# Side-chain substitutions in a minibinder against an M67 metallopeptidase

The target was an M67 family metallopeptidase from Cyanobacteriota. Its site centred on a helix bearing both nonpolar and charged side chains, bordered by loops with exposed aromatic residues.

Target sequence: MNSRVLQLLAHHQEMICHHGESTYPEECCGLILGRLGREGKTVIEIIPTENAWNSQGHDLTGEQIVESTRRRYAIDPQVMLQAQKTARDRGLNIIGIYHSHPDHPAIPSECDRLYAWAEYSYIIVSVNNGKAGTVKSWSLDEHDQFQPESIKKII

Starting binder sequence: MKELIRRLFGMSKEELIELFKSVEPKLKDPRLREMARMIIELLEAANERGFPQYKHIIKLVLRMTGPKLAEEVEKYLNQ

Predicted starting complex, target first:
Amino acid sequence: MNSRVLQLLAHHQEMICHHGESTYPEECCGLILGRLGREGKTVIEIIPTENAWNSQGHDLTGEQIVESTRRRYAIDPQVMLQAQKTARDRGLNIIGIYHSHPDHPAIPSECDRLYAWAEYSYIIVSVNNGKAGTVKSWSLDEHDQFQPESIKKII
Amino acid sequence: MKELIRRLFGMSKEELIELFKSVEPKLKDPRLREMARMIIELLEAANERGFPQYKHIIKLVLRMTGPKLAEEVEKYLNQ
Repeated sequence: MNSRVLQLLAHHQEMICHHGESTYPEECCGLILGRLGREGKTVIEIIPTENAWNSQGHDLTGEQIVESTRRRYAIDPQVMLQAQKTARDRGLNIIGIYHSHPDHPAIPSECDRLYAWAEYSYIIVSVNNGKAGTVKSWSLDEHDQFQPESIKKII
Repeated sequence: MKELIRRLFGMSKEELIELFKSVEPKLKDPRLREMARMIIELLEAANERGFPQYKHIIKLVLRMTGPKLAEEVEKYLNQ
């Protein structure tokens, strides 16, 4: 499998950008449903989610949250479970997560790397002064380091 | 938490189903009970392709829902 190519439609990117603008200056987040293929991953659906970082009181290890949601995101585990059921029912997979970086580059932080999963693509949108800018995609290599993914717009 | 995840990842689908069926009624939080039921449903429907993904979701749930679910799972494993 070519894990370094992510195919999507222009409206998928527009949805992500709009979501990032709408939550500025807080991080947005959401799920990416799609298919795995020989040419890489193909996005079929973008599912915007509420950023649950502050409302859940926990980080990804189950420990108490120590920082605000302004620089972090979390997806409610119950939302993840429902999305997995939805993906299965539609013959799709959860193939990744997207989030925004308010006033920062679309480059993964160490925090992003620590909580990343090797099987997922991570789309990051930079939102500068309330306006979406650079959109990049990343995935972990065999050494747990983020590598850029090629975003190919289909149609 | 790391040792708990390692033990769970060594279990079969059938063993995980039995674990969550045993744990679910012991959870006092209705939200945790609902998530346990959703995990059971996903596992019962799992094929070879789905099962590894569902184990990752279980790991996420255990890490992100505070200690209560993990404590009940750990009690089950140590009885």

The 79-residue binder set its third and fourth helices against the target helix running through Pro77, Leu81, Lys85 and Arg88. All structures and changes in binding described here were computed, and none was measured. Each step began from the running best, which gave way only to a variant predicted to bind more tightly.

## 1. Position 56

The first step put tyrosine in place of His56, which lay on the binder's fourth helix against target Trp117. The variant was predicted to bind far more weakly. It had no reliable modelled pose, so contacts could not explain the loss.

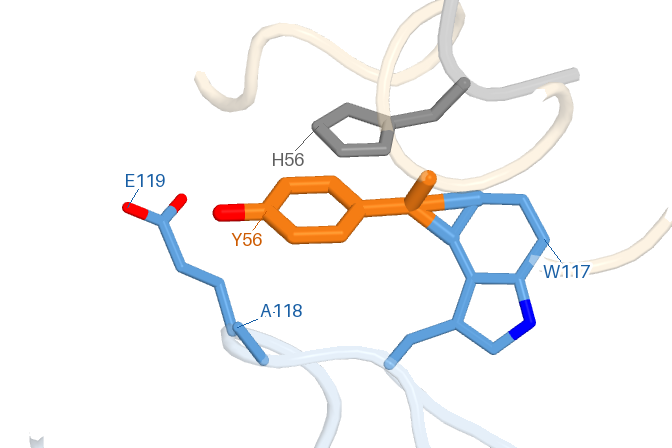
Tyrosine in place of His56 near target Trp117, Ala118 and Glu119, with the old side chain gray, the new one orange and target residues blue. Dashes in these pictures mark polar contacts in a single prediction; the text follows the consensus of the predictions, so the two can differ.

## 2. Position 39

Lysine went in place of Ile39, a third-helix residue resting on target Leu81. This was expected to reduce affinity sharply, and the binder could not be placed with confidence. Burying a charge against leucine was probably costly.

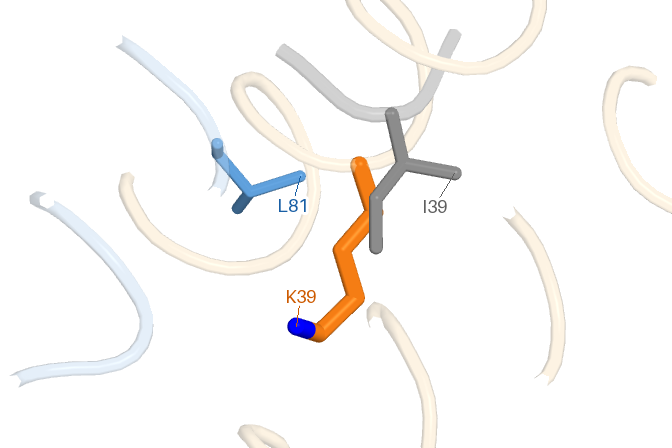
Lysine in place of Ile39 beside target Leu81, with the variant laid onto the earlier design's pose.

## 3. Position 63

Serine was tried in place of Arg63, whose backbone, in the fourth helix, hydrogen-bonded to that of target Gly62. The design was predicted to bind more weakly. Ser63 made no lasting target contact, although new contacts appeared elsewhere. Since the lost bond joined backbones, the side chain may have acted indirectly.

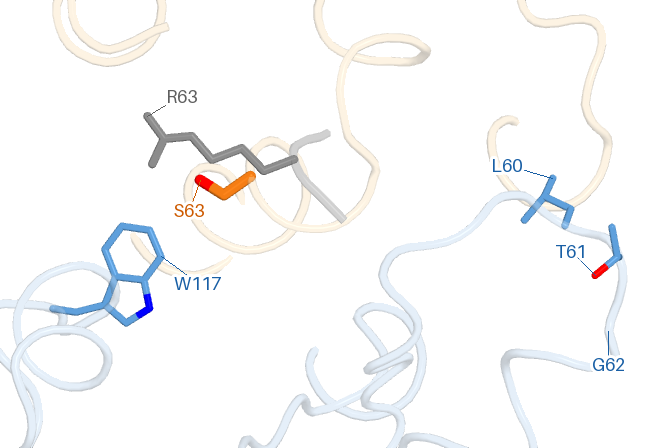
Serine in place of Arg63, with target Leu60, Thr61, Gly62 and Trp117.

## 4. Position 52

Next came glutamate in place of Pro52, which sat early in the fourth helix without consistently touching the target. The substitution was expected to enhance affinity and was carried forward. Glu52 only grazed target Trp117, so the benefit may have come from the helix itself, as glutamate supplies a backbone NH that proline lacks.

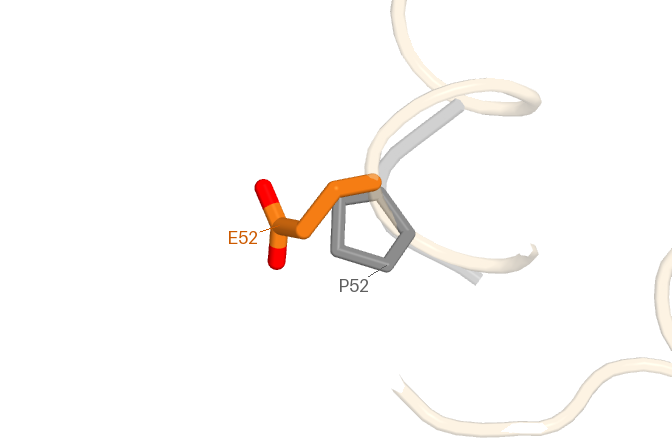
Glutamate in place of Pro52, with no target residue close enough to draw.

## 5. Position 31

Glutamate went in place of Arg31, which reached from the third helix to form a salt bridge with target Asp76 and a hydrogen bond with Gln78. Weaker binding was predicted. Glu31 lost both bonds and merely brushed Gln78, and Asp76 probably repelled its negative charge.

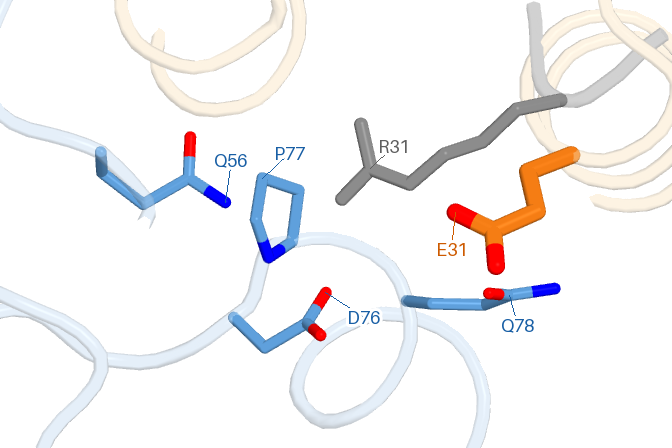
Glutamate in place of Arg31 near target Asp76, Pro77 and Gln78.

## 6. Position 42

This step put isoleucine in place of Leu42, a third-helix residue nestled against target Gln84 and Lys85. The variant was predicted to bind much more weakly, and its pose was uncertain. Isoleucine is the same size as leucine but branches nearer the backbone, which suggested that shape mattered here.

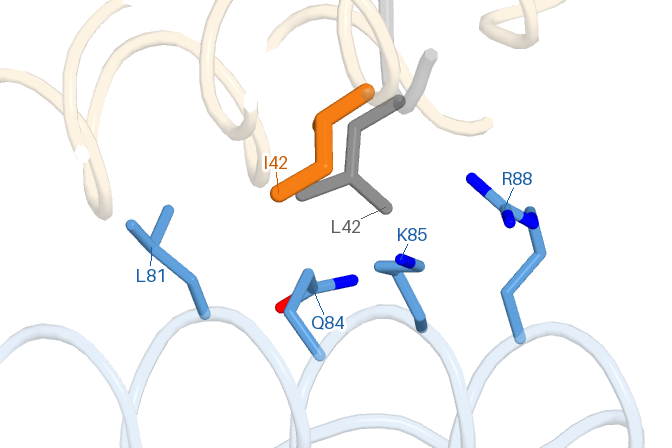
Isoleucine in place of Leu42 among target Leu81, Gln84, Lys85 and Arg88.

## 7. Positions 45 and 61

Tyrosine in place of Ala45 was paired with arginine in place of Val61. The alanine had touched target Arg88 from the third helix, and the valine target Leu81 from the fourth. Together they were expected to reduce affinity greatly, and no dependable complex emerged. Crowding by the ring or a charge beside Leu81 could have been responsible, but neither was tested alone.

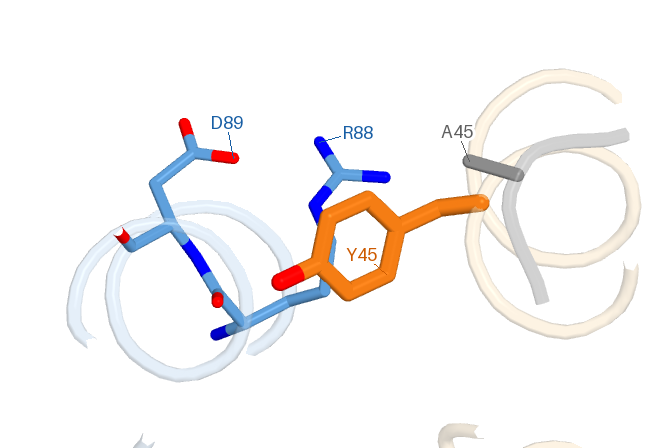
Tyrosine in place of Ala45 near target Arg88 and Asp89, overlaid on the earlier design's pose.

## 8. Position 56

Tryptophan went in place of His56, which in the running best touched target Trp117 and Tyr120. This design was predicted to bind far more tightly and became the running best.

Trp56 kept both contacts and also reached target Met80 and Ala116. Nearby, binder Arg49 gained a salt bridge to target Glu119, binder Glu52 settled against Trp117 and binder Gln53 hydrogen-bonded to Tyr120, while binder Val61 left target Leu81. The broad double ring probably filled this largely nonpolar patch better. Given tyrosine's result in step 1, an aromatic ring alone seemed insufficient.

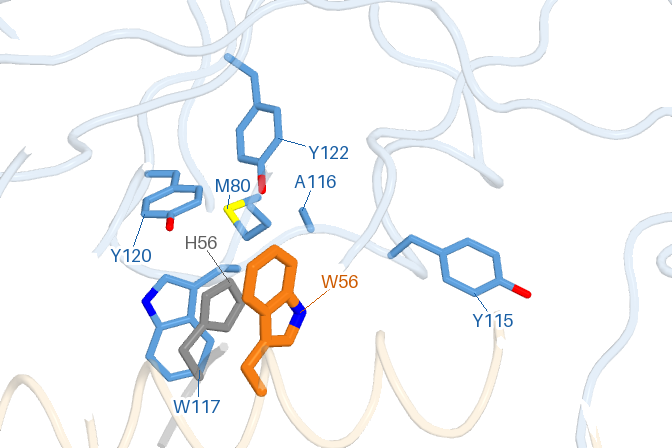
Tryptophan in place of His56 among target Met80, Ala116, Trp117 and Tyr120.

## 9. Positions 60 and 64

Tyrosines were put in place of Leu60 and Met64 on the fourth helix, where the leucine had skimmed target Pro77 and the methionine had rested on it. Predicted affinity was essentially unchanged, and the pair was not kept.

Tyr60 hydrogen-bonded to the backbone of target Ile75 and lay against Ile75, Pro77 and Met80. Tyr64 hydrogen-bonded to target Arg71 and touched Ala74 and Pro77. Losses elsewhere, including binder Arg49's salt bridge and binder Gln53's bond to target Gln84, may have offset these gains.

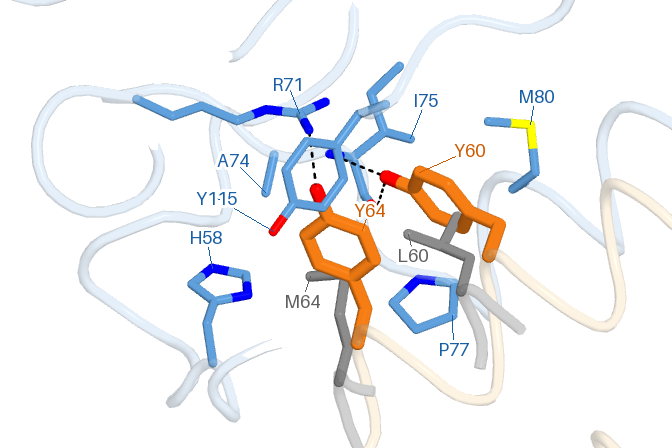
Tyrosines in place of Leu60 and Met64, with target Arg71, Ala74, Ile75, Pro77 and Met80.

## 10. Positions 4 and 41

Proline went in place of Leu4, a first-helix residue with no stable target contact, and arginine in place of Glu41, the third helix's salt-bridge partner for target Lys85. Much weaker binding was predicted, with no trustworthy pose. Proline may have disturbed the fold, or Lys85 may have repelled the arginine; the effects could not be separated.

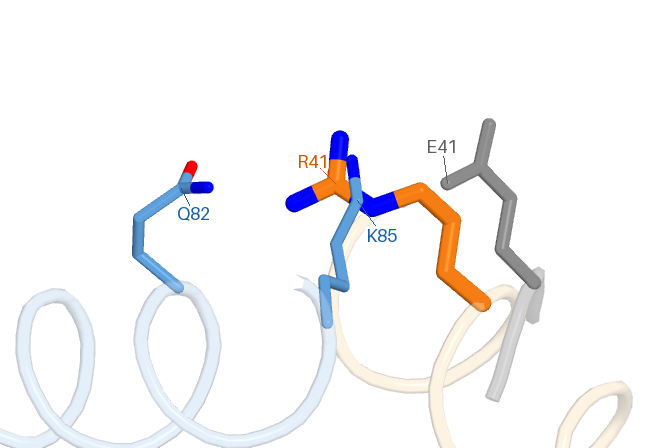
Arginine in place of Glu41 near target Gln82 and Lys85, superimposed on the earlier design's pose.

## 11. Positions 56 and 63

This step combined asparagine in place of Trp56 with leucine in place of Arg63. The tryptophan had covered target Met80, Ala116, Trp117 and Tyr120, while the arginine only brushed target His58 and Tyr115. The pair was expected to reduce affinity steeply. Asn56 retained just Trp117, and Leu63 found no steady partner. Lost ring packing was a plausible cause, though this step did not isolate it.

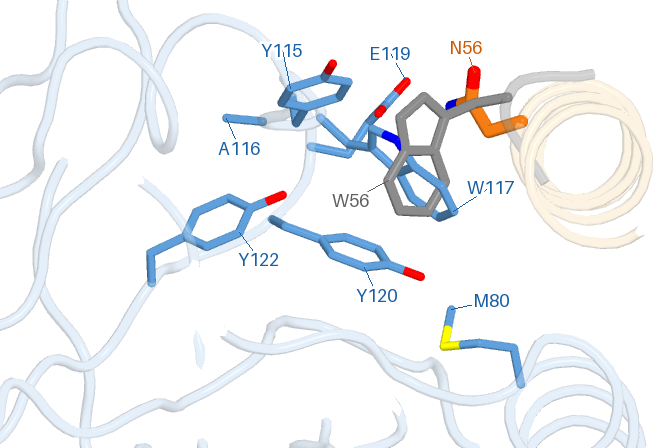
Asparagine in place of Trp56, with target Met80, Ala116, Trp117 and Tyr120.

## 12. Position 53

Arginine was tried in place of Gln53, a fourth-helix residue that hydrogen-bonded to target Gln84 and Tyr120 and leaned on Trp117 and Tyr120. The variant was predicted to bind far more weakly. Arg53 touched target Asn93 and Trp117 and bonded to the backbone of Ile94, but lost both of glutamine's hydrogen bonds. The longer side chain probably overshot those partners.

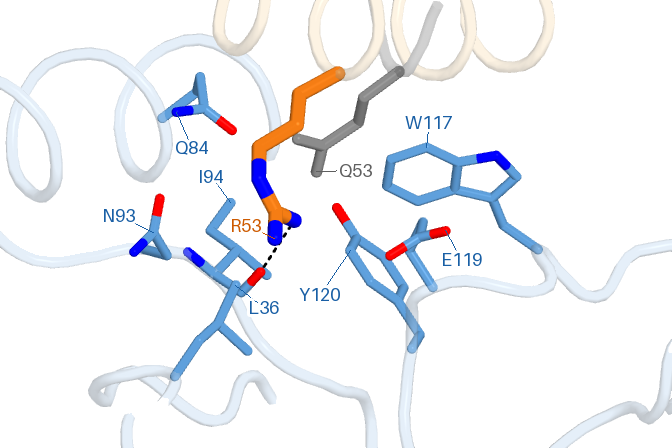
Arginine in place of Gln53 near target Gln84, Asn93, Ile94, Trp117 and Tyr120.

## 13. Position 53

Serine then went in place of Gln53, the link between target Gln84 and Tyr120. A large reduction in affinity was expected. Ser53 still hydrogen-bonded to Gln84 but no longer met Trp117 or Tyr120. It was apparently too short to span the gap that glutamine bridged.

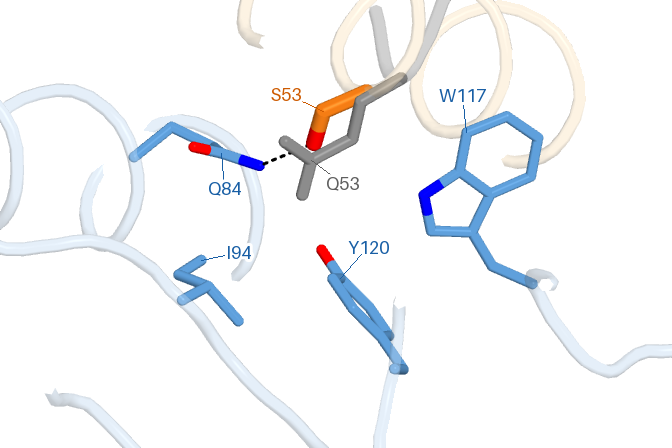
Serine in place of Gln53, with target Gln84, Ile94, Trp117 and Tyr120.

## 14. Position 34

Histidine was put in place of Glu34, a third-helix residue in only glancing contact with target Gln78. The design was predicted to bind much more weakly and had no well-defined pose. So faint an original contact did not explain so large a loss.

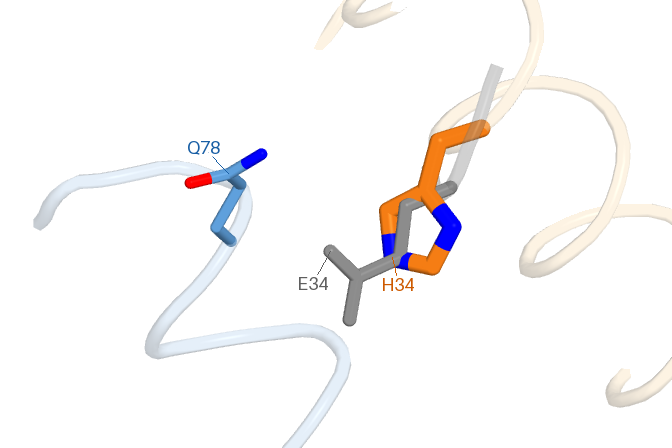
Histidine in place of Glu34 beside target Gln78.

## 15. Position 56

Asparagine alone went in place of Trp56, which lay across target Met80, Ala116, Trp117 and Tyr120. This was expected to reduce affinity greatly. Asn56 touched Trp117 and hydrogen-bonded to target Glu119, but a polar bond apparently could not replace the ring's broad packing. The substitution thus sufficed for a large predicted loss without the leucine of step 11.

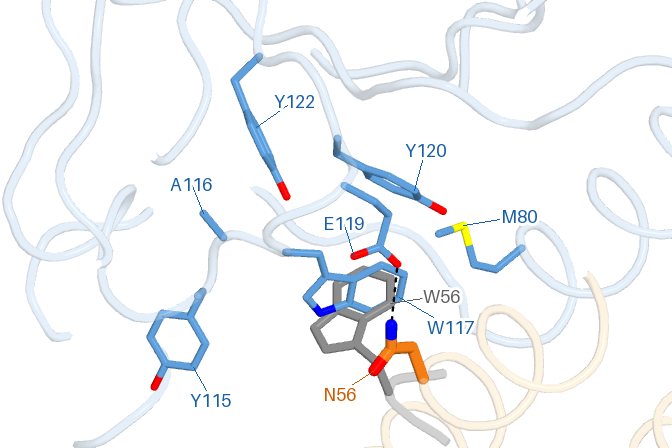
Asparagine in place of Trp56 near target Met80, Trp117, Glu119 and Tyr120.

## 16. Position 41

Glycine was tried in place of Glu41, which formed the salt bridge to target Lys85. The variant was predicted to bind far more weakly, and its placement was unreliable. Glycine cannot pair with lysine, and its flexibility may also have loosened the third helix.

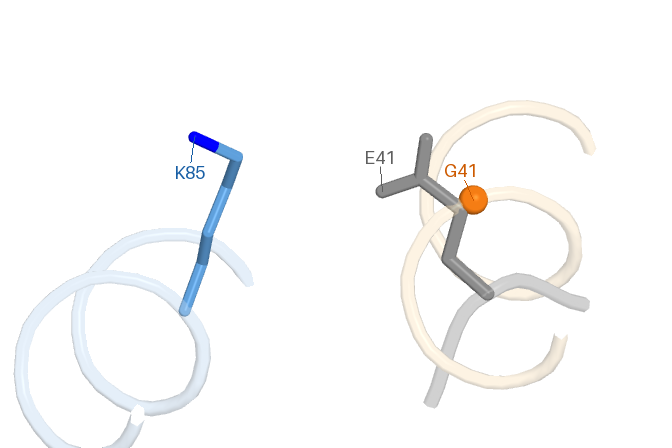
Glycine in place of Glu41 beside target Lys85.

## 17. Positions 54 and 60

Methionine in place of Tyr54 accompanied tyrosine in place of Leu60, both on the fourth helix. Tyr54 had rested on target Gln84, and Leu60 had grazed target Pro77. The design was predicted to bind more tightly and became the running best.

Met54 stayed against Gln84, while Tyr60 again bonded to the backbone of target Ile75 and covered Ile75, Pro77 and Met80. Among other shifts, binder Arg63 gained a hydrogen bond to the backbone of target Leu114, and binder Arg49 lost its salt bridge. Tyrosine's ring and hydroxyl plausibly suited a nonpolar surface edged by exposed backbone. However, the same contacts brought no net gain in step 9, and neither substitution could be credited alone.

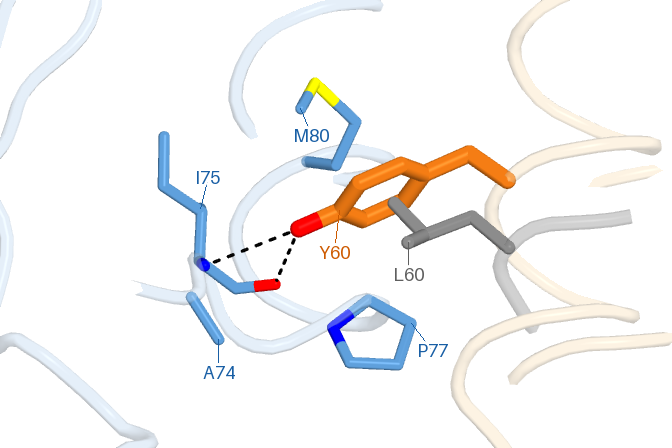
Tyrosine in place of Leu60, with target Ala74, Ile75, Pro77 and Met80.

## The resulting design and the target's preferences

The overall best came from step 17 and carried Glu52, Met54, Trp56 and Tyr60. It was predicted to bind far more tightly than the start, with a confidently modelled interface.

Final binder sequence: MKELIRRLFGMSKEELIELFKSVEPKLKDPRLREMARMIIELLEAANERGFEQMKWIIKYVLRMTGPKLAEEVEKYLNQ

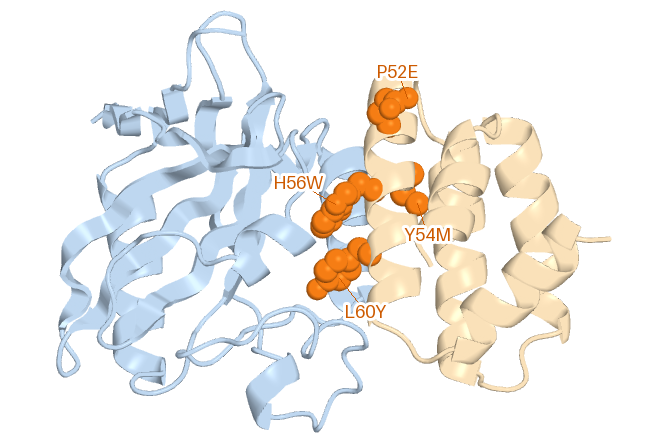
The whole final complex, with the target pale blue, the binder pale orange and side chains that differ from the start as orange spheres.

On the binder's third helix, the predictions favored nonpolar packing flanked by complementary charges. Met35, Met38 and Ile39 gathered around target Leu81, and binder Leu42 fitted against target Gln84 and Lys85. Position 31 called for a positive side chain facing target Asp76, and position 41 for a negative one facing target Lys85 and Arg88.

On the fourth helix, they favored tryptophan at 56 against target Met80, Trp117 and Tyr120, and glutamine at 53 to reach both target Gln84 and the aromatic loop. Glutamate was preferred to proline at 52, and Met54 and Tyr60 were favored as a pair.

The predictions argued against lysine at 39, isoleucine at 42, histidine at 34 and serine at 63. They also disfavored giving up the salt bridges at 31 and 41, using arginine or serine at 53, and putting tyrosine or asparagine at 56.